# Reshaping a nanobody against a TPR_2 protein

The target is a tetratricopeptide repeat protein, TPR_2, from Methanomicrobiales, possibly a single domain of it.

Target sequence: MFWREIELNPEEPAIWDNLGDCYEMIGESEKAIEAYFRSIELGLEDPEVYMRLADLLISQGDYEESLELFDLIITMTPDDAEVWKVRADILYELSRYSEALESVNTG

The site is mostly helical, mixing acidic side chains with hydrophobic ones such as Phe37, Ile40, Leu57, Leu69 and Leu72. The binder is a nanobody.

Starting sequence: QVQLVESGGGSVQAGGSLRLSCAASGNISSFKAMGWFRQGPGKEREGVASILISYGITYYTDSVKGRFTISQDNAKNTIYLQMNSLKPEDTAMYFCAGSKRLKFPMLEPENYDYWGRGTQVTVSS

Co-folded model of the target and the binder:
């Protein structure tokens, strides 16, 4: 049933999200990243997917891109203090200490 | 101020090919995304193809999938659009665009802040 859904609905964001999860589980991080970006492009508005992608980017050393994703997450969940805290951690890794402090204080 | 300059437009018969180039006056690695957009007569500007510069991940509007290929050459600070199997409905002014932020969807013109002046592509039947 769901294989048929994948075949018939390749433009569905949830299918690409599921594919990203599968690639992550088998250690194919670059393919997981591409699948998650594809899901977001197709209109997925789930902050959990953005957070999984951001975590993968951090593990690859891509702190600048991860920060961009956290800024998008904040537009979806502006009251989530943990999101602001993680954003501050990313800023700290980038040596942007004043912005990191402001992010903690905003959260 | 980074400027984007398109070239390679022209007239071609249906089934033909063209390759568009977009040269940036600065380092294209400063962009998070770049893309090609088009505007046909009496129509709204629409996304054709875009690329995440750091990852090489590409996006295409459905009508050009399998026919058009976006690519980048960082050494030349240039992106390209290879257009094969051209159709009359591909006739449009083609624009190069760039964004210094990640904004989705990648084919939405409003998510891009840097624009070239455009190059005309005309496909005759």
């Amino acid at each position: 049933m769901f294989w048929r859904e994948i075949e018939l609905n390749p433009e569905e964001p949830a299918i690409w999200d599921n594919l990203g999860d599968c690639y992550e589980m088998i250690g194919e991080s670059e393919k997981a990243i591409e699948a998650y970006f594809r899901s977001i492009e197709l209109g997925l508005e789930d902050p959990e997917v953005y957070m999984r992608l951001a975590d993968l980017l951090i593990s690859q050393g891509d702190y600048e891109e991860s920060l961009e994703l956290f800024d998008l997450i904040i537009t979806m969940t502006p009251d989530d203090a943990e999101v602001w805290k993680v954003r501050a951690d990313i800023l700290y890794e980038l040596s942007r200490y004043s912005e990191a402090l402001e992010s903690v204080n905003t959260g | 101020q980074v400027q984007l300059v398109e070239s390679g437009g022209g007239s071609v018969q249906a089934g033909g090919s063209l390759r568009l180039s977009c040269a940036a006056s600065g380092n294209i690695s400063s962009f998070k995304a770049m893309g090609w957009f088009r505007q046909g007569p009496g129509k709204e500007r629409e996304g054709v193809a875009s690329i995440l510069i750091s990852y090489g991940i590409t996006y295409y509007t459905d009508s050009v999938k399998g026919r058009f290929t976006i690519s980048q050459d960082n050494a030349k600070n240039t992106i390209y659009l290879q257009m094969n199997s051209l159709k009359p409905e591909d006739t449009a002014m083609y624009f190069c665009a760039g964004s210094k932020r990640l904004k989705f969807p990648m084919l939405e013109p409003e998510n891009y802040d840097y624009w070239g002046r455009g190059t005309q592509v005309t496909v005759s039947s």

Numbering runs sequentially along each chain, not by an antibody scheme. Every structure and binding outcome here is computed, and none is measured. Each candidate is made from, and compared with, the best design so far. Replacements are always in the binder.

## L102P/L107I

In CDR3, Leu102 lies against target Glu65, Glu68 and Leu69, its backbone hydrogen-bonding to Glu68. Leu107 grazes target Glu41. Can we order L102P/L107I without expecting to lose binding?

Result: No, predicted binding drops sharply. No reliable pose emerges. Proline lacks a backbone NH and may disrupt the hydrogen bond, but either replacement could be responsible.

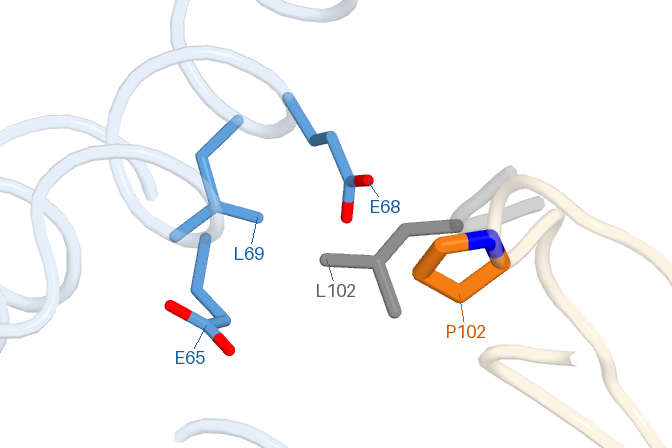
L102P near target Glu65, Glu68 and Leu69, with the old side chain gray, the new one orange and target residues blue. Throughout, dashed lines are the polar contacts of just the one model drawn; the discussion ignores those that don't recur across predictions.

## Y59K

Tyr59 in CDR2 rests on target Arg38 and Glu41. Would Y59K be predicted to bind less well?

Result: No, about as well, and it is not adopted. Lysine keeps only the Glu41 contact. Binder Phe104 also reaches Glu41, while framework Lys65 loses its salt bridge to target Glu11. These shifts may roughly cancel.

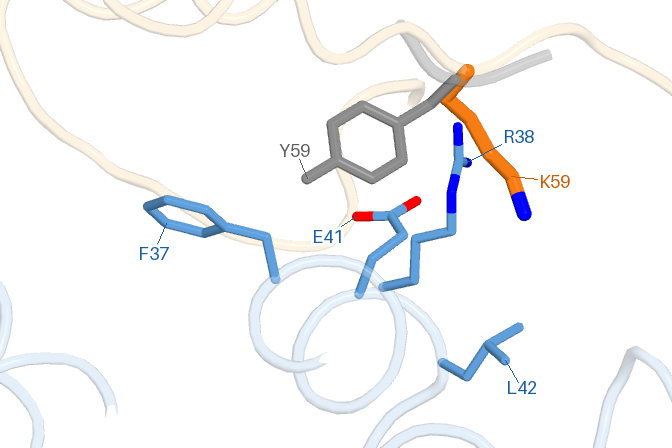
Y59K with target Phe37, Arg38, Glu41 and Leu42.

## K32N/Y55K

Lys32 in CDR1 forms a salt bridge with target Glu65. Tyr55 in CDR2 contacts target Phe37, Leu57, Asp62 and Glu65, hydrogen-bonding to Asp62. Would K32N/Y55K hurt the binder's grip?

Result: Yes, it is expected to weaken binding. Asn32 only brushes target Glu68, and Lys55 makes just a salt bridge to target Asp62. That probably cannot repay both the lost ring packing and the original bridge.

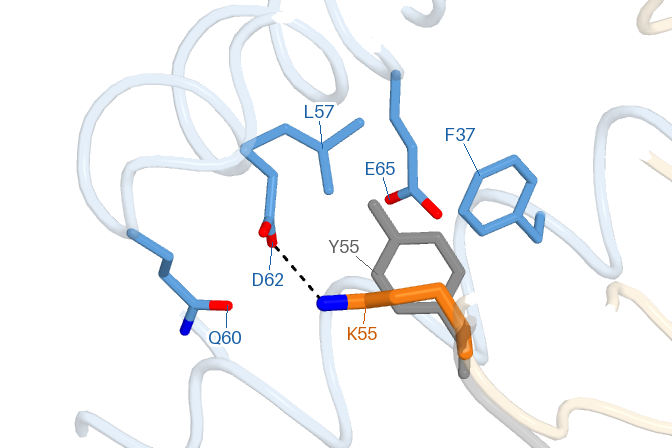
Y55K with target Phe37, Leu57, Gln60, Asp62 and Glu65.

## P105R

Pro105 in CDR3 makes slight contact with target Glu41. How does P105R change binding?

Result: It erodes predicted binding. Arg105 makes a backbone hydrogen bond to Glu41, and binder Leu102 and Phe104 gain packing, but binder Arg101 loses its salt bridge to target Glu68. Removing proline's rigidity may rearrange the loop.

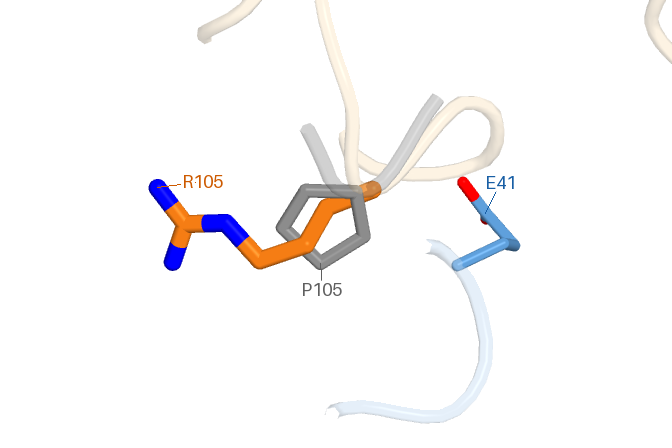
P105R beside target Glu41.

## R101H

Arg101 in CDR3 leans on target Glu68 and forms a salt bridge with it. What happens to binding with R101H?

Result: Predicted binding improves, and R101H is carried forward. Histidine packs against Glu68 and hydrogen-bonds to it, while binder Lys65 loses its bridge to target Glu11. A compact polar ring may fit better, though the contacts alone do not explain the gain.

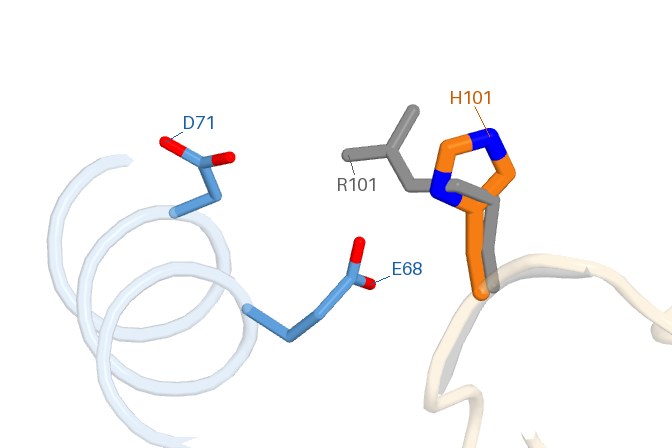
R101H with target Glu68 and Asp71.

## Y55N

Binder Tyr55 still spans target Phe37, Leu57, Asp62 and Glu65. How does Y55N rate?

Result: Very harmful, by prediction. The nanobody adopts a different pose, with Asn55 hydrogen-bonded to target Thr75. A small amide probably cannot supply the broad packing that holds the original arrangement.

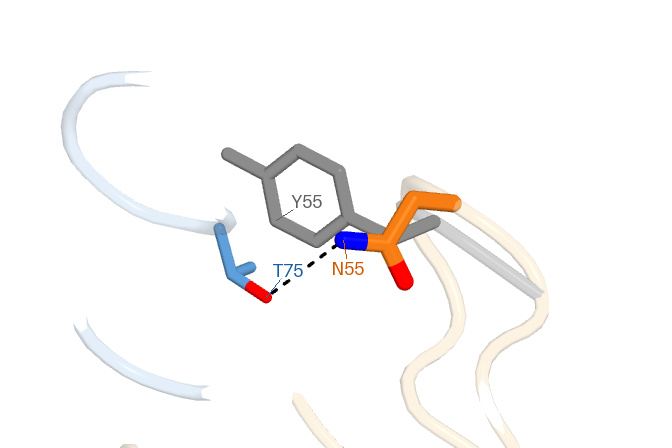
Y55N near target Thr75, with the old binder laid onto the new pose.

## L52F

Leu52 in CDR2 sits against target Phe37. Can we order L52F without expecting a loss?

Result: No, predicted binding drops. Phe52 touches target Phe37 and Glu65, and binder Leu107 gains a backbone hydrogen bond. However, binder Tyr55 loses contact with both of those target residues, and Leu102 leaves target Leu69. The larger ring seems to crowd its neighbours.

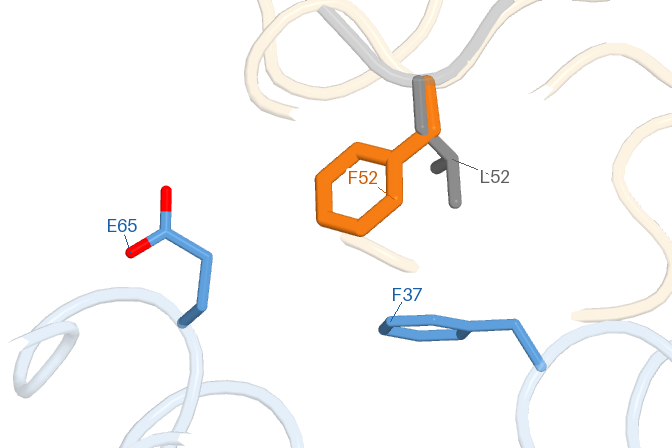
L52F with target Phe37 and Glu65.

## S54I

Ser54 in CDR2 hydrogen-bonds to target Glu65. Would S54I be predicted to bind less well?

Result: No, about as well, and serine stays. Isoleucine rests against Glu65, so packing apparently makes up for the lost hydrogen bond.

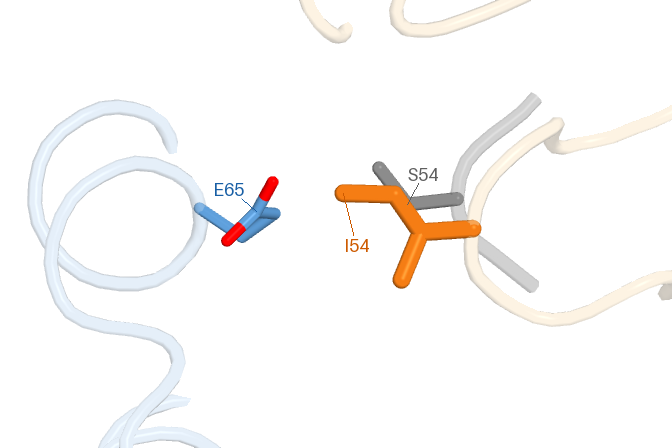
S54I beside target Glu65.

## Y55F/F104P

Binder Tyr55 hydrogen-bonds to target Asp62 alongside its ring contacts. Phe104 in CDR3 nestles against target Phe37, Ile40 and Leu72. Would Y55F/F104P hurt the grip?

Result: Yes, modelled binding weakens. Phe55 keeps the packing but loses the hydrogen bond, and Pro104 no longer reaches Phe37. Binder Leu102 leaves target Leu69, while Leu107 gains a backbone hydrogen bond. The missing hydroxyl, the smaller residue at 104, or both could be the cause.

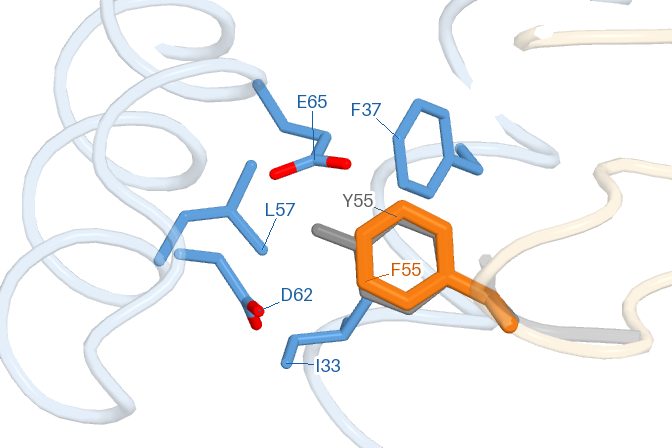
Y55F with target Ile33, Phe37, Leu57, Asp62 and Glu65.

## Y55D

Binder Tyr55 touches target Phe37 and Leu57 as well as the acidic Asp62 and Glu65. How does Y55D change binding?

Result: It severely erodes predicted binding. The model finds no convincing placement. Aspartate removes the ring and would put a negative charge beside two others, probably adding repulsion to lost packing.

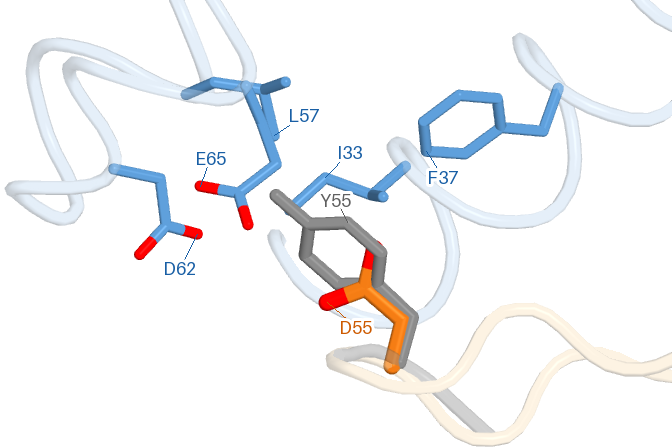
Y55D laid onto the earlier design's pose, with target Ile33, Phe37, Leu57, Asp62 and Glu65.

## L107R

Leu107 in CDR3 only skims target Glu41. What happens with L107R?

Result: Predicted binding improves, and L107R joins R101H. Arginine forms a salt bridge with Glu41 and hydrogen bonds involving both residues' backbones. Binder Tyr59 gains a hydrogen bond to the backbone of target Phe37, binder Lys65 regains its bridge, and Ile57 loses contact with Phe37. A long, positive side chain likely turns a marginal contact into a useful one.

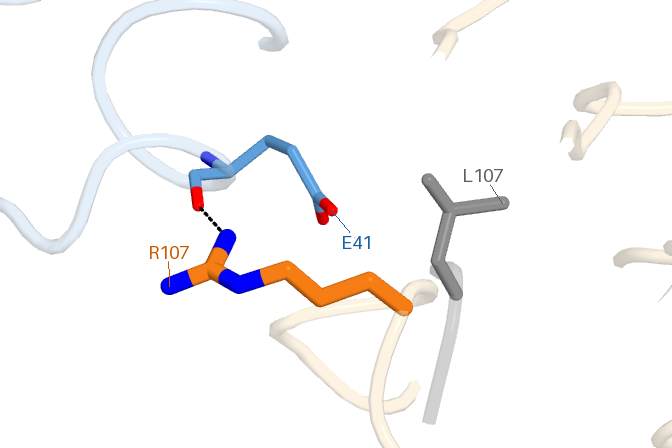
L107R beside target Glu41.

## P105I

Binder Pro105 now presses against target Glu41. How does P105I rate?

Result: Very harmful, according to the prediction. No dependable complex emerges. Since arginine also fares poorly here, proline probably matters for shaping CDR3.

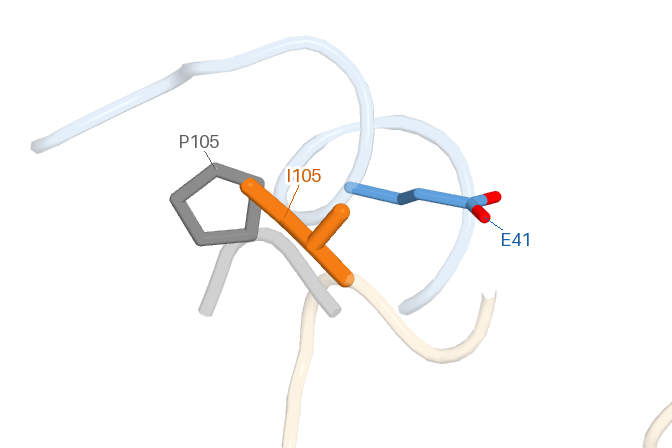
P105I beside target Glu41.

## Y55R/H101K

Binder Tyr55 covers target Phe37, Leu57, Asp62 and Glu65, while His101 touches and hydrogen-bonds to target Glu68. Can we order Y55R/H101K without expecting a loss?

Result: No, predicted binding falls. Arg55 forms salt bridges to target Glu30, Asp62 and Glu65 and lies against Ile33, Phe37 and Glu65, but Lys101 finds no lasting partner. Binder Leu102 loses its backbone hydrogen bond, and Lys32 switches from Glu65 to Glu68. The new bridges apparently do not offset these losses, though neither replacement is tested alone.

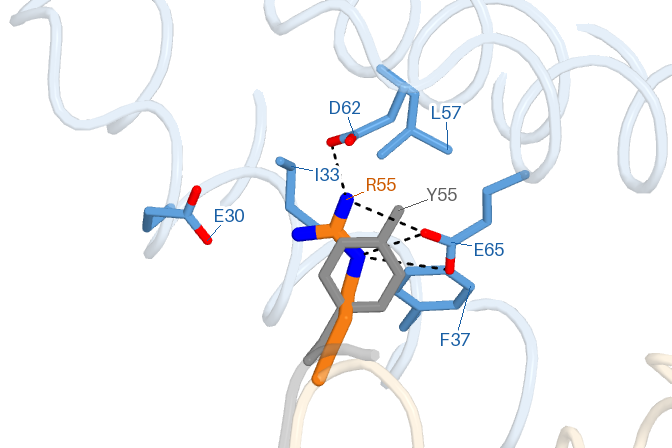
Y55R with target Glu30, Ile33, Phe37, Leu57, Asp62 and Glu65.

## S54K/L102Y

Binder Ser54 hydrogen-bonds to target Glu65. Leu102 contacts target Glu68 and Leu69, with a backbone hydrogen bond to Glu68. Would S54K/L102Y be predicted to bind less well?

Result: No, better, and both replacements are carried forward. Lys54 forms salt bridges with target Asp62 and Glu65. Tyr102 keeps the backbone bond and spreads over target Phe37, Glu65 and Glu68, leaving Leu69. Charge pairing and broader packing may both help, but their shares cannot be separated.

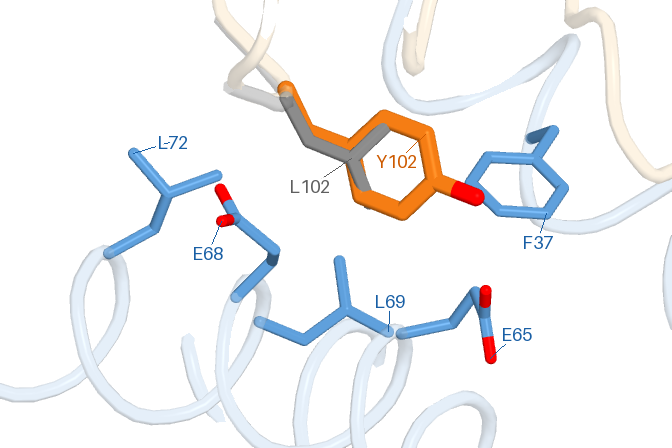
L102Y with target Phe37, Glu65, Glu68, Leu69 and Leu72.

## F104Y

Binder Phe104 sits among target Phe37, Ile40 and Leu72. Would F104Y hurt the grip?

Result: Yes, it is expected to weaken binding. Tyrosine keeps Ile40 and Leu72 but trades Phe37 for Glu41, while binder Ile57 regains Phe37. The hydroxyl may suit this hydrophobic patch poorly and shift the ring.

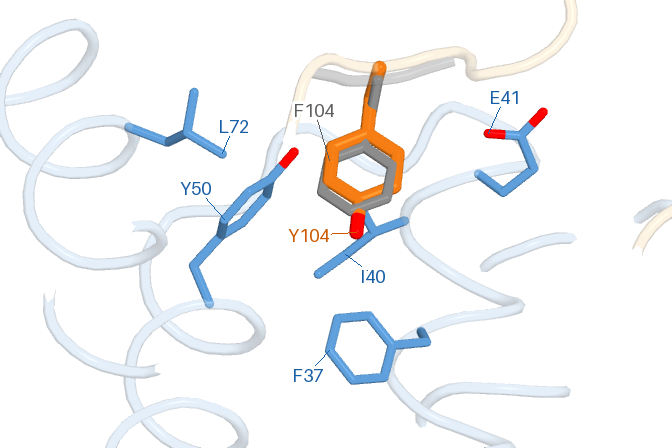
F104Y with target Phe37, Ile40, Glu41, Tyr50 and Leu72.

## I57R/F104M

Ile57 in CDR2 rests on target Glu34, and binder Phe104 on target Phe37, Ile40 and Leu72. How does I57R/F104M change binding?

Result: It greatly erodes predicted binding. The pose becomes uncertain. Flexible methionine may be a poor substitute for the ring, but Arg57 could equally be responsible.

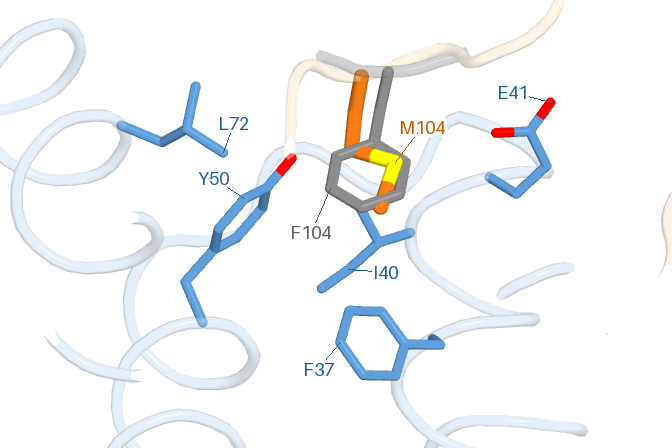
F104M with target Phe37, Ile40, Glu41, Tyr50 and Leu72.

## The final design

The best design overall carries S54K/R101H/L102Y/L107R. It is predicted to bind far better than the starting nanobody, with a confidently modelled interface.

Final sequence: QVQLVESGGGSVQAGGSLRLSCAASGNISSFKAMGWFRQGPGKEREGVASILIKYGITYYTDSVKGRFTISQDNAKNTIYLQMNSLKPEDTAMYFCAGSKHYKFPMREPENYDYWGRGTQVTVSS

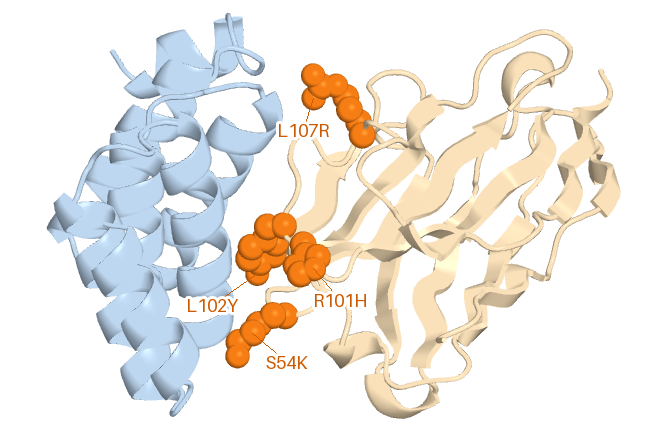
The final complex, with the target pale blue, the binder pale orange and side chains that differ from the start as orange spheres.

## What this target wants

The predictions favor a hydrophobic core around target Phe37. Binder position 55 does best with tyrosine, offering a ring for packing and a hydroxyl for target Asp62. Position 104 suits phenylalanine, and 52 prefers leucine to a bulkier ring. Proline at 105 appears to support the loop.

Around this core, the predictions favor well-placed partners for the target's acids: binder Arg107 for Glu41, His101 for Glu68 and the original Lys32 for Glu65. Lys54 and Tyr102 are favored as a pair, and binder positions 54 and 59 each tolerate some change.

The models argue against small polar or acidic residues at 55, a hydroxyl at 104 and replacing Pro105. They also caution against adding positive charge indiscriminately: on this acidic surface, it appears to help where existing packing and loop shape survive.